Mutating a minibinder against an integron gene cassette protein

The target is an integron gene cassette protein from Pseudomonadota, or possibly one domain of it: MPITPDQNQILAFAVYELRLLLAGHLGSNSQGDPSVRTAAHLAYALHNQALAVLEGKSFDPVQAVEAIAGVDKRFGENFLQQLSEAVNRAV

The starting design is a 91-residue minibinder: SKKEKKIKKEAKEAAKIVQRIINLMKDIEKNPEKYTSFFFIVGLALVLLLVKAIQRVIKDLKIKDFKEVYKLLKKLEKIIEKIRDKLKKLN

Modelled complex:
Amino acid sequence: MPITPDQNQILAFAVYELRLLLAGHLGSNSQGDPSVRTAAHLAYALHNQALAVLEGKSFDPVQAVEAIAGVDKRFGENFLQQLSEAVNRAV
Amino acid sequence: SKKEKKIKKEAKEAAKIVQRIINLMKDIEKNPEKYTSFFFIVGLALVLLLVKAIQRVIKDLKIKDFKEVYKLLKKLEKIIEKIRDKLKKLN
């Protein structure tokens, strides 16, 4: 991860680290649990955008929204609504 | 036992991950005017989604050794919410 830090790279690193926590440390103790599967798919959906940003590419919100929508549909979640609410509270 | 040592090691590594992210977020909180872009706000909301999903995993799995990790994730959530509140006032 030798990319010069900037605003988006800090957050991408946080997403990368949280996925490592989930997959590398929690997942080994919880094979098959629905909450683990849901969180793992959310983390994976965000990981691809995080890697792209860390490699110097632009954050693509359309791809992020599409990936999260897939997780919502697959697992019966409302992560997109939660994201919208969280963003609205900040603006 | 060997299994107990592994779980405690995994929890210690997970706690280190959350603490690193907490430290990053505290630096952001100290100078929020540097981080007012819309993409940063969206990225912060994405981190918050993943933090909450991992909290749910730890709660559902009821693994005692991850109790400290859960407390750190709650602290991280509160710091992220404080950053959002500050960014809203700046925008």

The site is mostly helical and hydrophobic. Binder helix 2 lies across target L11, L18, L42 and F59, helix 1 runs past target E17, L21 and H25, and helix 3 reaches target R89. All structures and binding outcomes here are computed, not measured. Each design mutates the running best, and only improvements carry forward.

Here's what V51A does to this binder: it sharply lowers predicted affinity. V51 in helix 2 touches target L18, and with alanine the binder cannot be placed reliably. The branched side chain may support the interface, the binder's fold, or both.

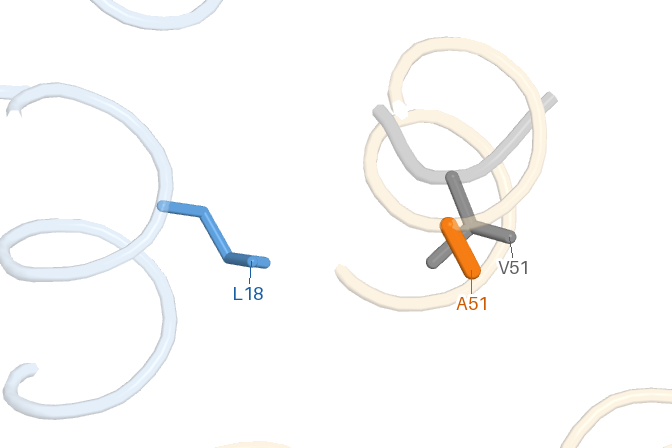
V51A beside target L18, with the old side chain gray, the new one orange and target residues blue. Each close-up shows one of several predicted models, with close polar atoms joined by dashes; only those that persist from model to model count as bonds in the text.

In the presence of L49I, predicted binding appears essentially unaffected. Both side chains meet target L42 and Q82, and isoleucine trades target F79 for L83. Binder A53 picks up F79, which may even out the exchange.

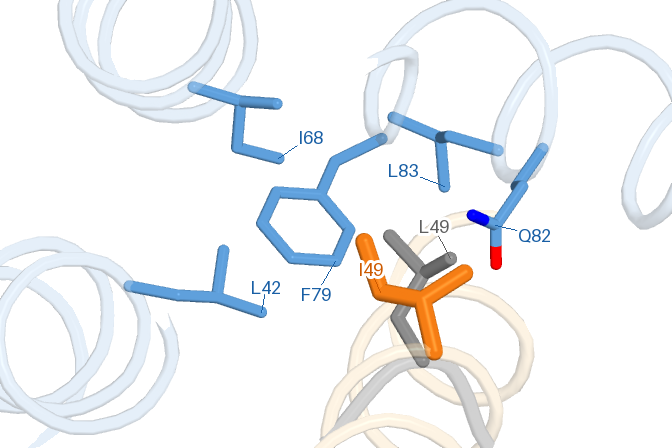
L49I among target L42, I68, F79, Q82 and L83.

If D60G is introduced, the predicted verdict for binding is impairment. The aspartate hydrogen bonds to target S35, whereas glycine makes no lasting contact. Glycine's flexibility may also loosen this end of helix 2.

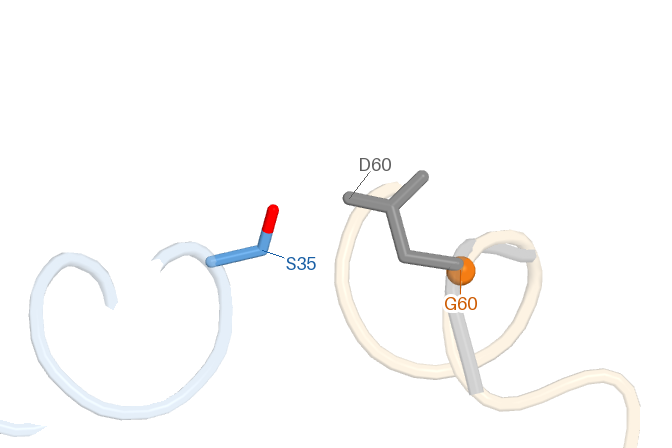
D60G beside target S35.

The I17L and N91L variant's predicted affinity probably stays level with the running best. Leucine at 17 keeps target L20 and L21 but leaves E17, while position 91 gives up a glancing touch on target A90. The hydrophobic contact at 17 largely survives, which may be why little changes.

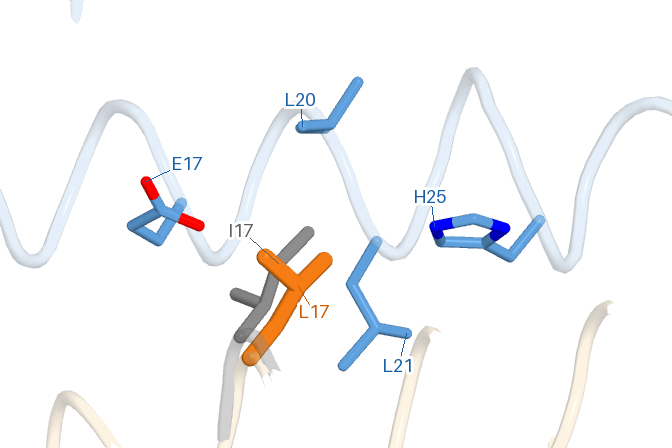
I17L with target E17, L20, L21 and H25.

If I had to sum up the prediction for R20M with L24F in a word, it'd be worse. Methionine rests against target F13, and phenylalanine at 24 adds target I10, but R20's salt bridge to target E17 is gone. Binder E10 and I17 lose contacts too. The new hydrophobic contacts apparently don't repay these losses, though neither mutation can be blamed alone.

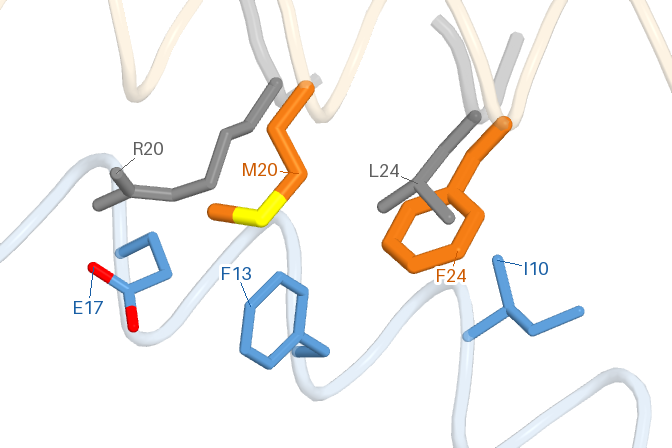
R20M and L24F with target I10, F13 and E17.

Here's what G43F does: it greatly raises predicted affinity. Glycine only grazes target L11, while phenylalanine reaches target N8, L11, A12 and F59. Binder M25 and L44 now meet L11 too. The ring probably fills a mostly hydrophobic hollow that glycine leaves empty. This design becomes the running best.

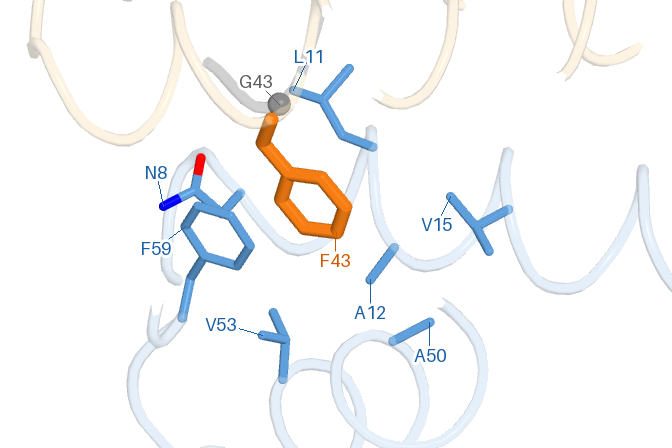
G43F among target N8, L11, A12, V15 and F59.

With A14L present, modelled binding appears greatly diminished. Leucine keeps alanine's contact with target L21 and adds H25, but binder E13 loses H25 and binder I17 loses target L20 and L21. Leucine may be nudging helix 1 out of position.

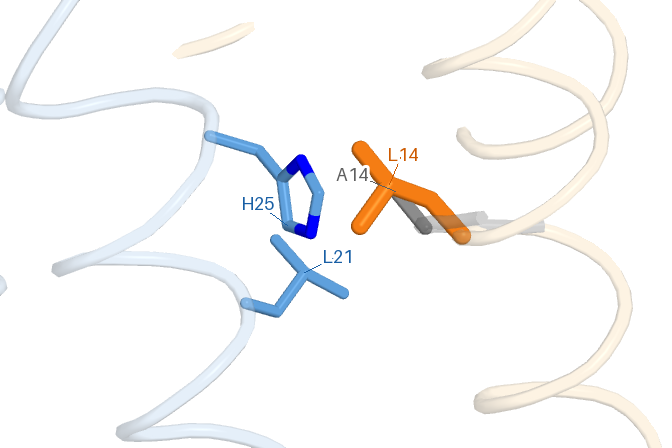
Binder A14L beside target L21 and H25.

If I17Y goes in, the expected verdict is weaker binding. Tyrosine keeps target L20 and L21 and exchanges E17 for H25. Since the earlier design with leucine here holds level, a compact aliphatic side chain may fit better than a long aromatic one.

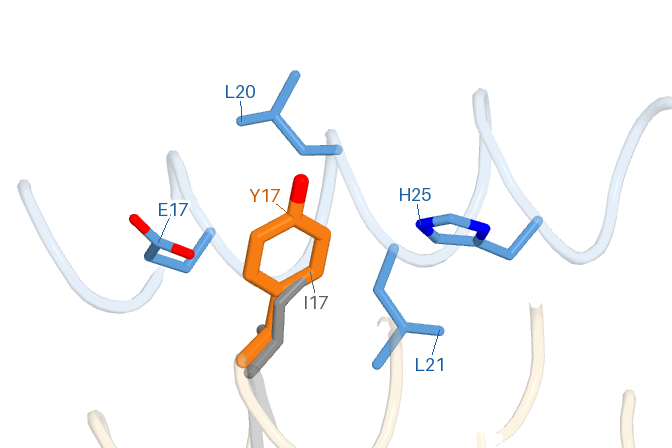
I17Y with target E17, L20, L21 and H25.

The L44H and R84Y variant's computed affinity probably sinks far below the running best. Histidine still touches target L11, but brings a polar ring to a greasy spot. Tyrosine removes a positive charge near target R89 and lies against A86, R89 and A90. Burying histidine could be costly, though the two effects can't be separated.

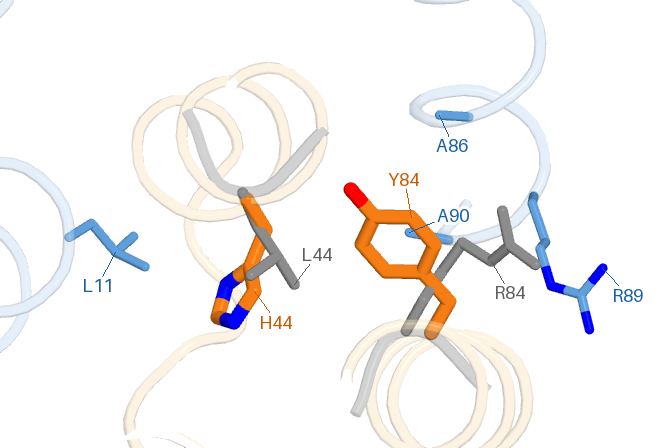
L44H and R84Y with target L11, A86, R89 and A90.

In a word, the prediction for L46A is better. The binder's leucine touches target L46, F59 and L83, and alanine keeps only target L46. Meanwhile, binder I41 gains target V87 and A90, and binder V42 gains target P61. Trimming the side chain may let helix 2 settle more snugly. L46A joins G43F in the running best.

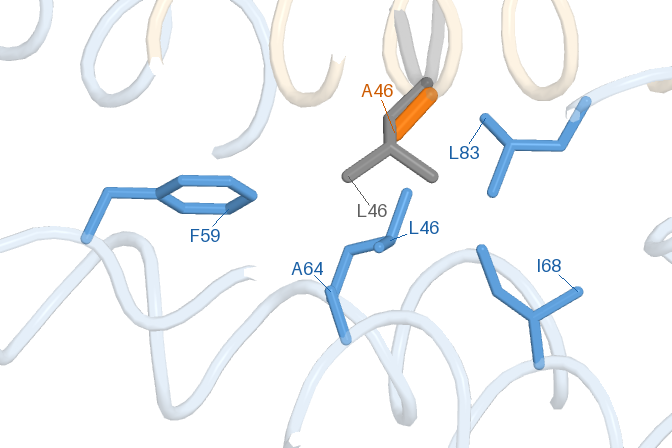
Binder L46A among target L46, F59, A64, I68 and L83.

Here's what F39S does: it leaves predicted affinity about unchanged. The ring's contact with target P61 gives way to a serine hydrogen bond with target N8, apparently a fair trade.

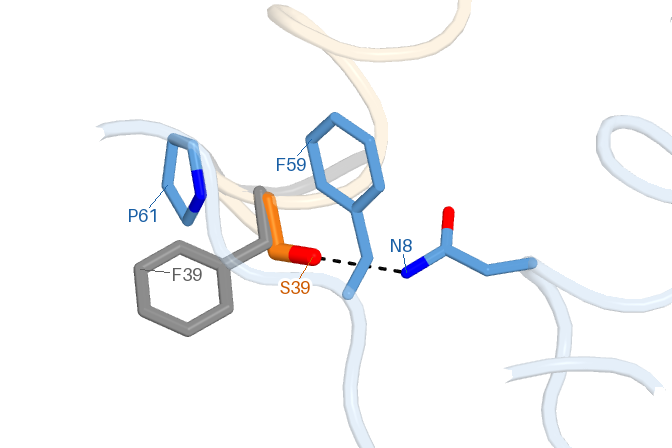
F39S with target N8, F59 and P61.

In the presence of M25E, computed binding appears diminished. Methionine leans on target L11, while glutamate finds no stable partner, as might be expected of a charge facing leucine. Helix 1's contacts also shift, leaving binder E13 near the like-charged target E17.

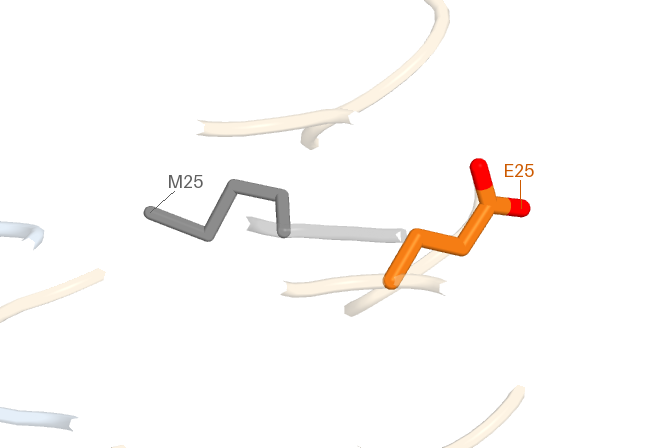
M25E, with the old binder laid onto the new pose and no target residue close enough to draw.

If F38P is introduced, the predicted verdict is no real change. Phenylalanine touches target V87, whereas proline just brushes target N8. Binder S37 gains hydrogen bonding to target Q7, which may compensate, and proline is often tolerated at the start of a helix, as here.

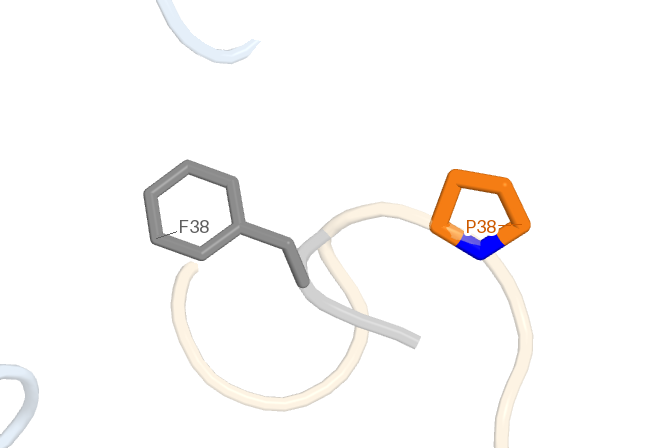
F38P, with the old binder overlaid on the new pose and no target residue near enough to show.

The L50K and K88G variant's predicted affinity probably falls far below the running best, and no reliable bound structure emerges. L50 nestles among target L18, L42 and A43, while K88 hydrogen bonds to the backbone of target A90 and V91. Burying a charge, losing helix 3's anchor, or both could be responsible.

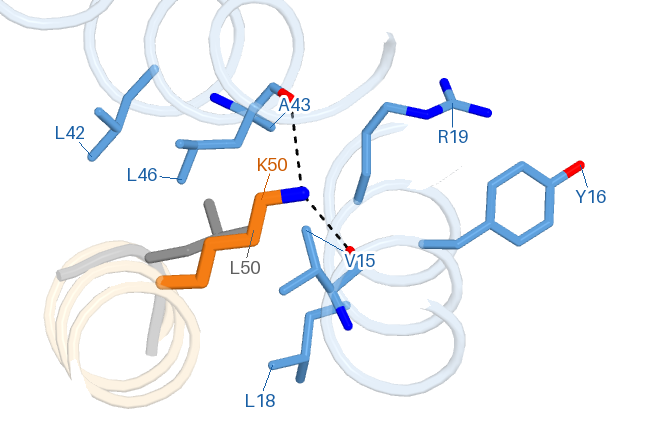
L50K among target V15, L18, L42, A43 and L46.

My one word for the A14H prediction would be neutral. Histidine keeps target L21 and lets go of target H25, where binder I7 and E10 gain contacts. Unlike leucine here, it leaves binder I17's contacts intact, so size alone doesn't seem to decide this position.

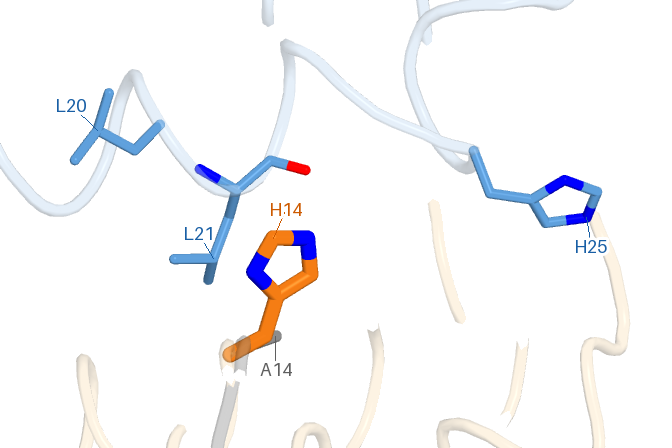
Binder A14H with target L20, L21 and H25.

Here's what I54L does: it lowers expected affinity. Leucine retains isoleucine's contact with target L18 and adds L22, so the contacts don't explain the drop.

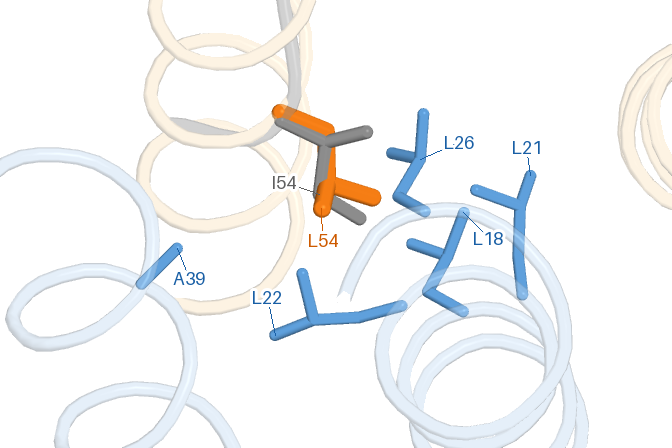
I54L among target L18, L21, L22, L26 and A39.

In the presence of E10N and R84L, predicted binding appears enhanced. Asparagine hydrogen bonds to target H25, which glutamate merely touches in the running best. Leucine keeps arginine's contacts with target A86, R89 and A90 without its positive charge, and binder E81 and D85 now form salt bridges to R89. Either mutation could supply the gain, and both carry forward.

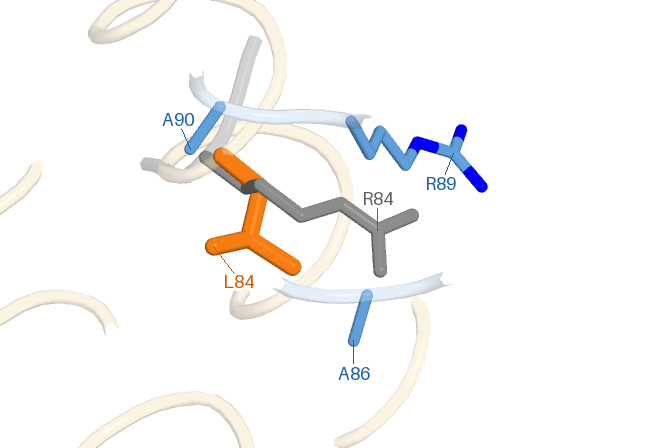
R84L beside target A86, R89 and A90.

If N10E and F43N are introduced, the predicted verdict is severe impairment. Glutamate at 10 loses the hydrogen bond to target H25. Asparagine at 43 keeps target L11 and F59 but loses N8, A12 and V15. Emptying that hollow would fit the lesson of G43F, although this design doesn't isolate it.

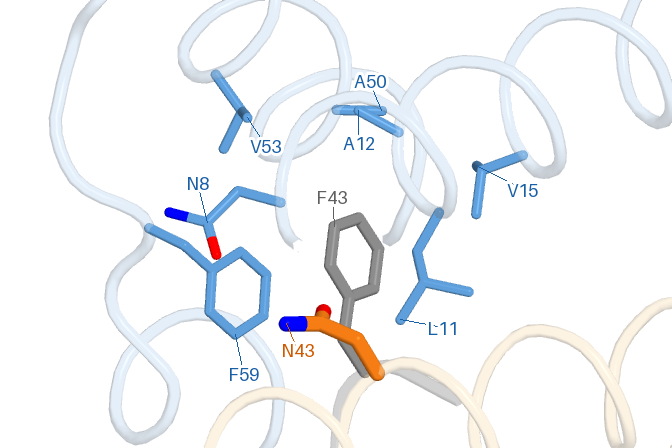
F43N among target N8, L11, A12, V15 and F59.

The best design overall carries E10N, G43F, L46A and R84L, and is predicted to bind far better than the start, with a confidently modelled interface: SKKEKKIKKNAKEAAKIVQRIINLMKDIEKNPEKYTSFFFIVFLAAVLLLVKAIQRVIKDLKIKDFKEVYKLLKKLEKIIEKILDKLKKLN

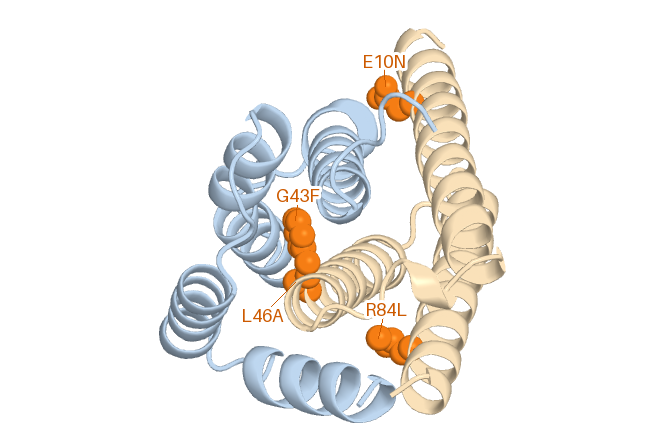
The final complex, with the target pale blue, the binder pale orange and side chains that differ from the start as orange spheres.

Against this target, the predictions favor a hydrophobic helix 2 with bulk in the proper places: phenylalanine at binder position 43, facing target L11 and F59, but a small alanine at 46. They favor keeping binder V51 and I54 against target L18, an aliphatic residue at 17, and methionine at 25. Leucines at 44 and 50 also look worth keeping, though that evidence comes from paired mutations.

Around this core, the predictions favor matched polar partners: binder D60 for target S35 and, less certainly, binder R20 for target E17, N10 for target H25, and leucine at 84 with acidic neighbors for target R89. Binder positions 38, 39 and 49 tolerate the substitutions tried. The changes to avoid are charged or polar side chains in the hydrophobic core, glycine at 60, leucine at 14 or 54, and tyrosine at 17.